# Designing a minibinder against an EF-Tu C-terminal domain protein

The target is a protein from Bacillota, annotated as containing a translation elongation factor EFTu/EF1A C-terminal domain.

Target sequence: MPYLPHIAAKITLLKSDGKGNGRNRPVQSGYRPAHLVKDDYLTTGIHKYYGDVMVQPGDSVMGTITFITPEYYPRTLWIGRVLTIQEGSRVVGYAEVTQIYNDILVKTD

The binder is a helical minibinder of 90 residues.

Starting sequence: GEDEILKGLSEEEKKELREETIKDVRAMRKVVVNDVKPLKKVMSKEARRALVYEHLRAIAKNQKMFGLSDKIVNDLVNEEFSKAEEEGKV

The two are predicted to dock like this:
């Protein structure tokens, strides 16, 4: 099923640090990790990487993220915000927001 | 695809991949349940149940990254979904 993007981001995966953070294996488009969008609110988003490349731990790639229920965390994002990417409590990467397509997510002051 | 990649892995690497996928699905169960929880106001229990199950299955297949059969994925997802039901979260 095609997913309309909600944001564009520079996505960085971390190598395993031996302390429980990071990943040992690559990911590809369709990866659905958690993102910490506010305080203790983790939510899944579907990644699509430009060129559908395989992303290795330690690398960064441009891509998009489509969140499952964006209407439940409105006004949480802004250009340049860095979200942790997590598998449960384990931090596996970061997403730096470069564009926001879904206006409900834009933080307004 | 997936079968060809698995042919290149040792038995130890296959076991590690399976264990990693199981760990990922278990870690993501609470996140998925939390994602659908607010939908109680607009979706039936049966529809929410199906959505949670479908999402967990998609996570397991994508995050297994070349390691698990559909049967193993389904069994794992059924187990995690049952835990969510027992906790009253679905």
């Amino acid at each position: 099923m095609p997913y309309l993007p909600h944001i564009a981001a520079k996505i960085t995966l971390l190598k395993s640090d031996g302390k429980g953070n990071g990943r040992n294996r690559p990911v590809q488009s369709g990866y659905r990790p958690a993102h910490l969008v506010k305080d203790d609110y983790l939510t899944t988003g579907i990644h699509k990487y430009y060129g559908d490349v395989m992303v290795q731990p330690g690398d960064s790639v441009m891509g998009t993220i489509t969140f499952i229920t964006p209407e439940y965390y409105p006004r949480t994002l802004w250009i340049g915000r860095v979200l942790t990417i997590q598998e449960g409590s384990r931090v596996v990467g970061y997403a730096e927001v470069t564009q926001i397509y879904n206006d409900i997510l834009v933080k307004t002051d | 695809g997936e079968d060809e990649i698995l042919k290149g892995l040792s038995e130890e690497e296959k076991k590690e991949l399976r264990e990693e996928t199981i760990k990922d699905v278990r870690a993501m169960r609470k996140v998925v349940v939390n994602d659908v929880k607010p939908l109680k106001k607009v979706m039936s229990k049966e529809a929410r149940r199906a959505l949670v199950y479908e999402h967990l299955r998609a996570i397991a297949k994508n995050q297994k990254m070349f390691g698990l059969s559909d049967k193993i994925v389904n069994d794992l997802v059924n187990e995690e979904f049952s835990k969510a039901e027992e906790e009253g979260k679905v």

The target's site includes a loop carrying Arg23, Arg25, Pro26, Tyr31, Arg32 and Pro33, and strands carrying Ala34, Leu42, Thr43, Thr44, Glu87 and Arg90. It extends to Ile68 and Thr69 in another loop and Tyr72 in a helix. The starting binder meets this surface mainly with helices 2 and 3.

All structures and binding outcomes here come from prediction, and none has been measured. Each trial mutates the best design so far and is compared with it.

## Trial 1: V31W

Predicted affinity for the target after V31W is reduced. Val31, on binder helix 2, rests against the target's Ala34, Leu42 and Thr43. With tryptophan there, the binder cannot be placed reliably, so its new contacts are unknown. The indole probably needs more room than this strand surface offers. The starting design stays.

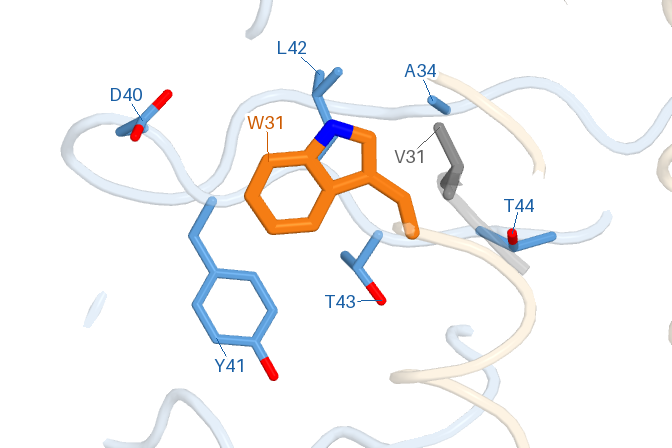
V31W near target Ala34, Leu42 and Thr43, with the old side chain in gray, the new one in orange and target residues in blue. The close-ups each come from a single predicted structure, whose polar contacts are dashed; only those that persist from model to model count as bonds in the text.

## Trial 2: V31M and N62R

According to the prediction, V31M with N62R makes the binder much worse at holding the target. Besides replacing the compact valine, the pair removes Asn62 from binder helix 3, where it hydrogen bonds to the backbone of target Gly30 and Tyr31. No dependable complex emerges. Either longer side chain could disturb a close fit, and this trial cannot separate them. Neither is kept.

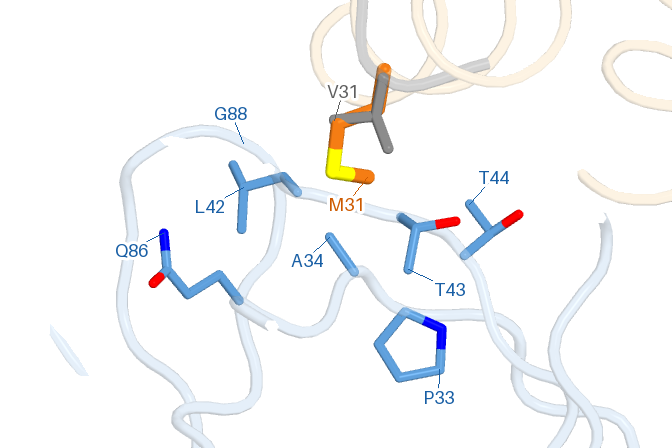
V31M, with the variant laid onto the earlier pose, near target Ala34, Leu42 and Thr43.

## Trial 3: D24N and D35L

With D24N and D35L in place, predicted binding falls sharply. On binder helix 2, Asp24 forms salt bridges with target Arg23 and Arg90, while Asp35 hydrogen bonds to target Thr43 and Thr44. Asparagine lacks the charge, and a leucine side chain cannot hydrogen bond. Either loss might explain why the variant has no well-defined placement, and both mutations are dropped.

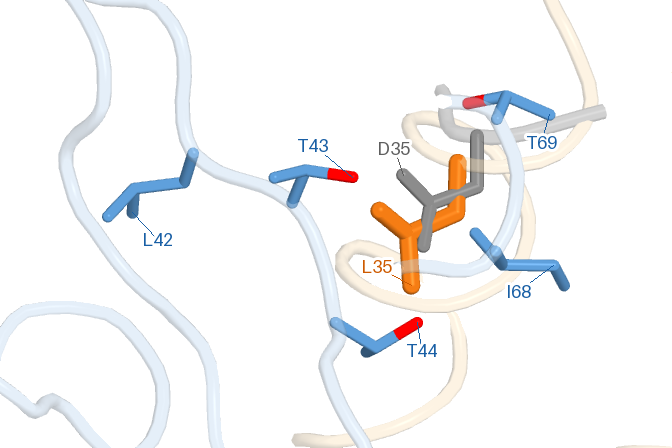
D35L, with the variant laid onto the earlier pose, near target Thr43, Thr44 and Ile68.

## Trial 4: K23R and M28R

For K23R with M28R, the predicted outcome is a loss of affinity. On binder helix 2, Lys23 lies near the like charge of target Arg90, and Met28 lies against target Pro33, Ala34 and Glu87. The variant's position is uncertain. K23R retains a possible repulsion, while M28R brings charge to a partly nonpolar patch, a cost the nearby glutamate may not repay. The pair is discarded.

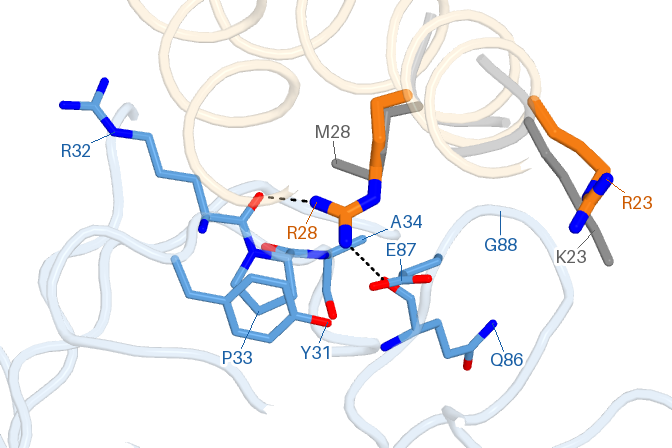
M28R and K23R, with target Pro33, Ala34 and Glu87.

## Trial 5: D35N and L39V

The modelled outcome of D35N with L39V is a large loss of engagement with the target. Binder Asp35 bonds to the target's threonines, and Leu39, further along helix 2, touches target Tyr72. The variant yields no trustworthy contacts. Asparagine trades an acceptor oxygen for a donor group, and valine shortens the reach toward the ring, so even these conservative changes could each matter. Neither is carried forward.

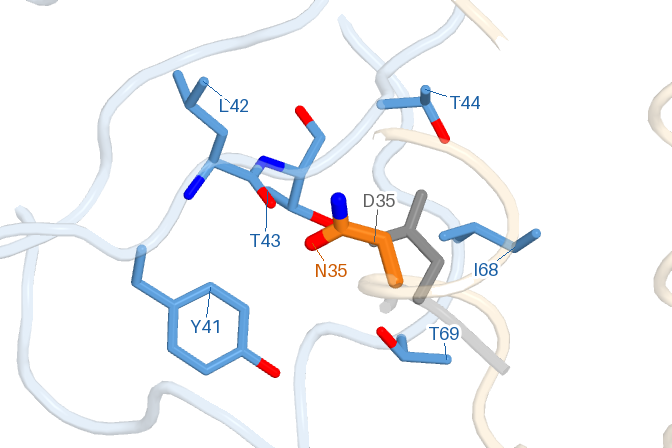
D35N, with the variant superposed on the earlier pose, near target Thr43, Thr44 and Thr69.

## Trial 6: V31F and N62T

Computed affinity after V31F and N62T is greatly reduced. The binder again lacks a reliable placement. Phenylalanine may crowd target Ala34 and Leu42, where valine fits, and threonine may be too short to reach the target backbone as binder Asn62 does. The blame cannot be divided, and the starting design remains the best so far.

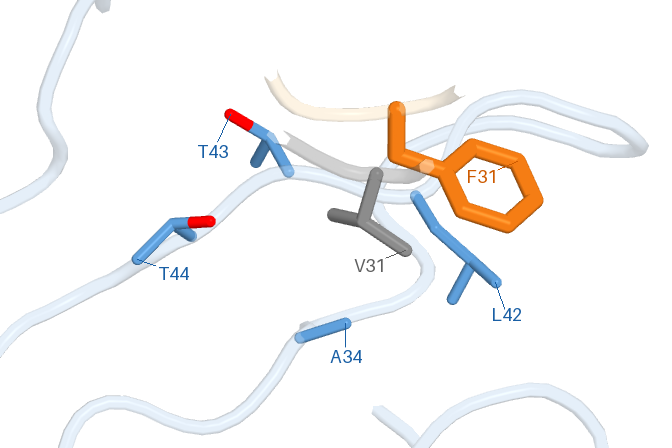
V31F beside target Ala34, Leu42, Thr43 and Thr44.

## Trial 7: E46K and R57Y

According to the prediction, E46K with R57Y leaves the binder about as good at holding the target. Both positions are on binder helix 3, and neither touches the target consistently before or after.

Elsewhere, binder Leu51, His55 and Met65 gain contacts with target Ile68, Arg32 and Met54, respectively. Binder Lys23 is no longer close to target Arg90, and binder Asn62 stops resting on target Gly30. These shifts bring no evident net benefit, and the pair is not kept.

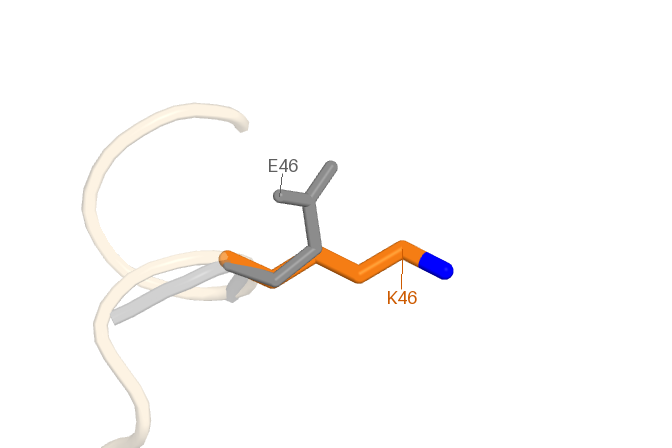
E46K, with the old binder laid onto the new pose and no target residue close enough to draw.

## Trial 8: V31M

With V31M alone in place, predicted binding falls steeply. Valine's contacts with target Ala34, Leu42 and Thr43 give way to an uncertain complex, and the mutation is dropped. V31M is thus sufficient for a loss like that of trial 2, which leaves the effect of N62R unknown. Methionine fares worse than the larger tryptophan, so volume is not the whole explanation: valine's short, branched shape may matter too.

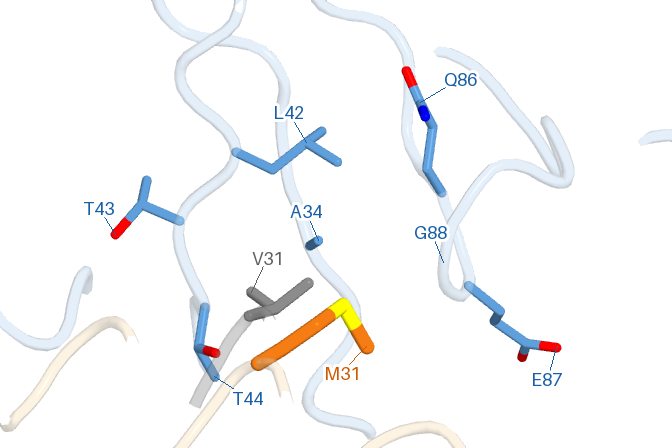
V31M among target Ala34, Leu42, Thr43 and Glu87.

## Trial 9: A27M

For A27M, the predicted outcome is essentially no change in affinity. Ala27, on binder helix 2, only grazes target Glu87 and Gly88. Methionine reaches further to lie against target Glu87 and Arg90, and binder His55 gains contact with target Arg32. Covering charged residues with a flexible nonpolar chain may earn little, so more contact need not mean a better design. Alanine stays.

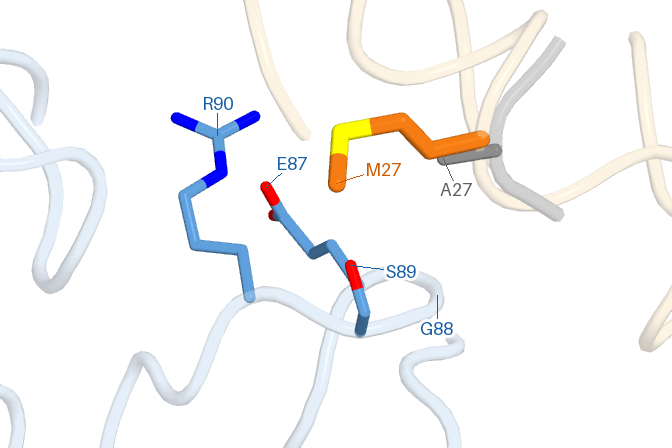
A27M beside target Glu87, Gly88 and Arg90.

## Trial 10: V32L and M65P

The computed outcome of V32L with M65P is an improvement in engagement of the target. On binder helix 2, Val32 scarcely reaches target Thr44, whereas leucine settles against it. In a binder loop, Met65 contacts target Val27 and Gln28, whereas proline only brushes Gln28.

Leucine offers more reach and suits a helix better than valine, while proline may stiffen the loop. Either could supply the gain. Both are carried forward in the new best design so far.

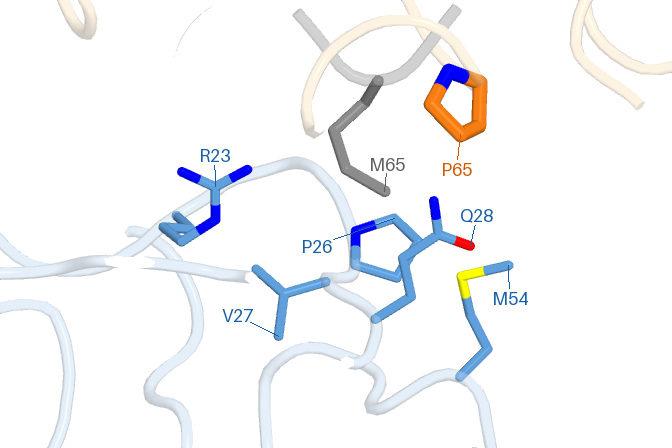
M65P near target Pro26, Val27 and Gln28.

## Trial 11: E20L

Predicted affinity after E20L is reduced. Glu20, on binder helix 2, lies along target Arg25 and forms a salt bridge with it, while leucine makes only glancing contact. Binder Phe66 also loses its packing against target Arg25 and Pro26, as does binder Asn62 against target Tyr31. The charge pair plausibly helps seat the binder along this whole loop. Glutamate is retained.

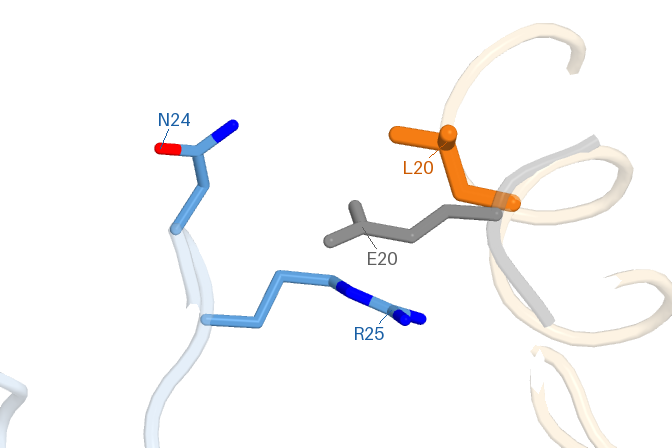
E20L beside target Asn24 and Arg25.

## Trial 12: M28W

According to the prediction, M28W makes the binder far worse at holding the target. Binder Met28 fits against target Pro33, Ala34 and Glu87, but the tryptophan variant finds no convincing placement. A slender, flexible, uncharged chain seems to suit this spot, a reading also consistent with the arginine in trial 4. Methionine stays.

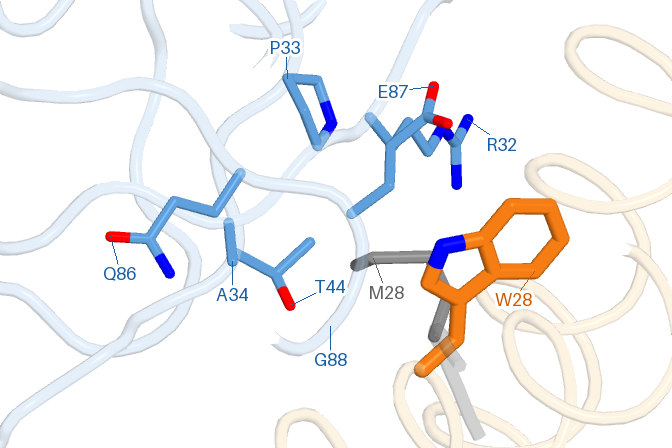
M28W near target Pro33, Ala34 and Glu87.

## Trial 13: L39F

With L39F in place, modelled binding falls sharply. In the best design so far, binder Leu39 sits against target Thr69 and Tyr72. Phenylalanine can stack with tyrosine, but only when the backbone presents it at a suitable distance and angle. Here the complex becomes uncertain, suggesting that the rigid ring fits poorly. Leucine is retained.

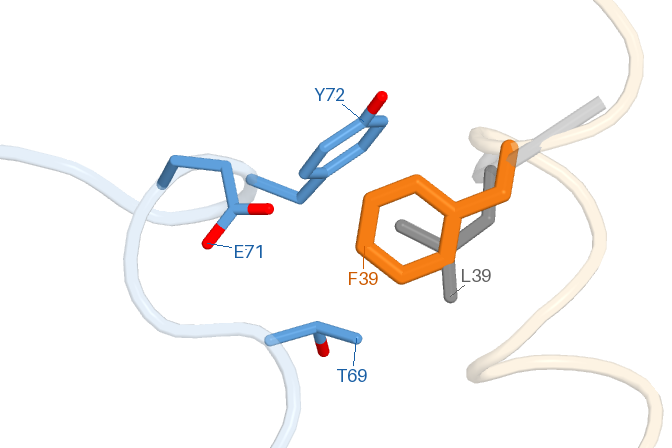
L39F beside target Thr69, Glu71 and Tyr72.

## Trial 14: L39I and I59V

For L39I with I59V, the predicted outcome is a loss of affinity. Binder Leu39 packs against target Thr69 and Tyr72, but isoleucine only skims them and Glu71. On binder helix 3, Ile59 rests against target Arg32, which the shorter valine hardly reaches. Moving a branch and removing a carbon each appear to loosen a contact, though their shares of the loss are unknown. Neither is kept.

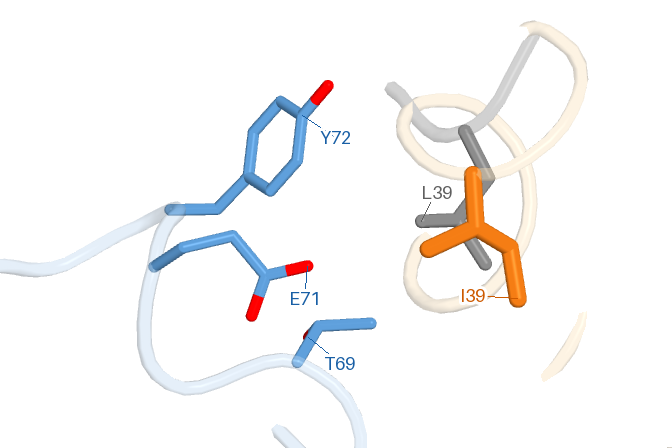
L39I beside target Thr69, Glu71 and Tyr72.

## Trial 15: I5F

The predicted outcome of I5F is a large improvement in engagement of the target. Ile5, on binder helix 1, has no lasting target contact, whereas phenylalanine reaches target Pro26. Aromatic faces pair well with proline rings, so this added contact is a likely source of the gain.

Binder Asp24 also comes to rest against target Glu87, and binder Asp35 gains hydrogen bonding to target Tyr41 while losing a bond to Thr44. As the only mutation, I5F earns the credit and joins the best design so far.

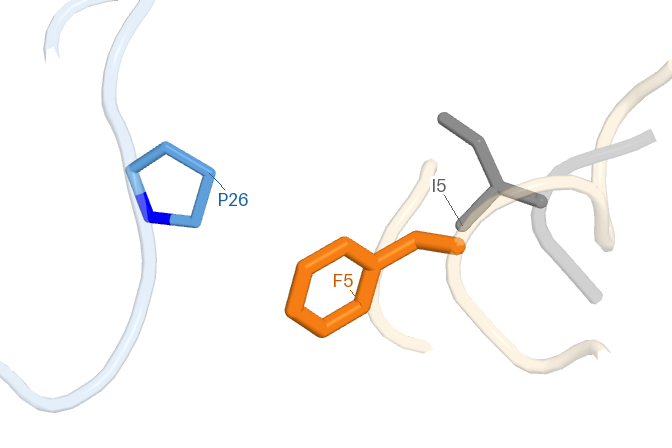
I5F with target Pro26.

## Trial 16: N78D

Expected affinity after N78D is about unchanged. Position 78 is on binder helix 4, and neither asparagine nor aspartate makes sustained contact with the target. Although the site is rich in arginine, a negative charge with no partner there appears to add nothing. The mutation is not kept.

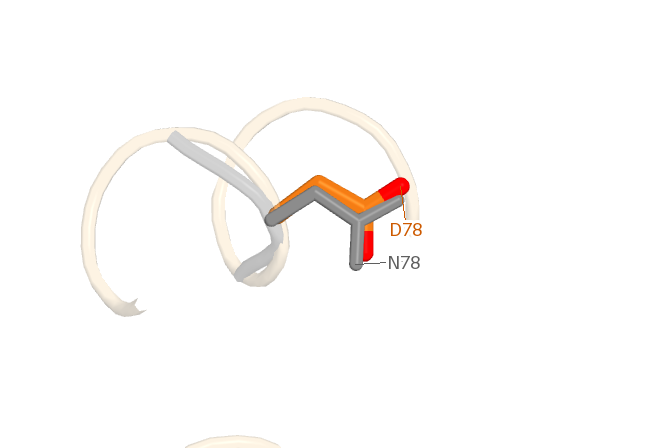
N78D, with no target residue close enough to draw.

## Trial 17: R29M and N74D

According to the prediction, R29M with N74D makes the binder better at holding the target. Neither position 29 on binder helix 2 nor position 74 on helix 4 contacts the target steadily, before or after.

Elsewhere, binder Asp24 recovers its salt bridge with target Arg23, binder Met28 trades contact with target Ala34 for Tyr31, and binder Asp35 loses a backbone hydrogen bond with target Tyr41. The effect may be indirect, but the contacts neither explain it nor single out one mutation. Both are kept.

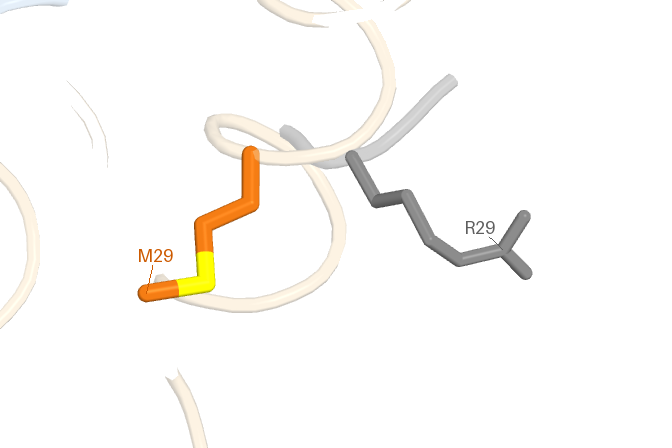
R29M, with no target residue near enough to be shown.

## The final design

The overall best design comes from trial 17 and carries I5F, R29M, V32L, M65P and N74D. Its predicted binding is far better than that of the starting design, and its interface is modelled with confidence.

Final sequence: GEDEFLKGLSEEEKKELREETIKDVRAMMKVLVNDVKPLKKVMSKEARRALVYEHLRAIAKNQKPFGLSDKIVDDLVNEEFSKAEEEGKV

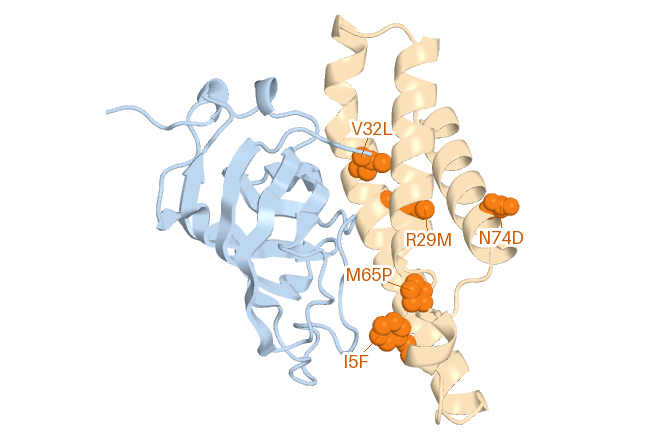
The whole final complex, with the target in pale blue, the binder in pale orange and side chains that differ from the start as orange spheres.

## What this target wants from a binder

Along the target's arginine-rich loop, the predictions favor acidic and aromatic partners. Binder Glu20 pairs with target Arg25, and binder Asp24 with target Arg23, Arg25 and Arg90. Binder Phe5 and Phe66 both meet target Pro26, with Phe5 giving the clearest single gain.

Along the rest of binder helix 2, they favor closely fitted nonpolar chains: flexible Met28, compact Val31, and Leu39 against target Thr69 and Tyr72. Among these, binder Asp35 hydrogen bonds to target Tyr41, Thr43, Thr69 and the Thr44 backbone. From helix 3, binder Ile59 meets target Arg32, and binder Asn62 bonds to the target loop's backbone. The binder's Asp24, Asp35, Ile59 and Asn62 look worth preserving, though each is changed only alongside another residue. Likewise, Leu32 with Pro65, and Met29 with Asp74, are supported only as pairs.

The predictions argue against longer or bulkier side chains at binder position 31, large rings at 28 or 39, and removing the acids that face the target. They favor keeping the close fit of helix 2 and adding contact at the edge of the site, with a side chain that suits the surface it meets.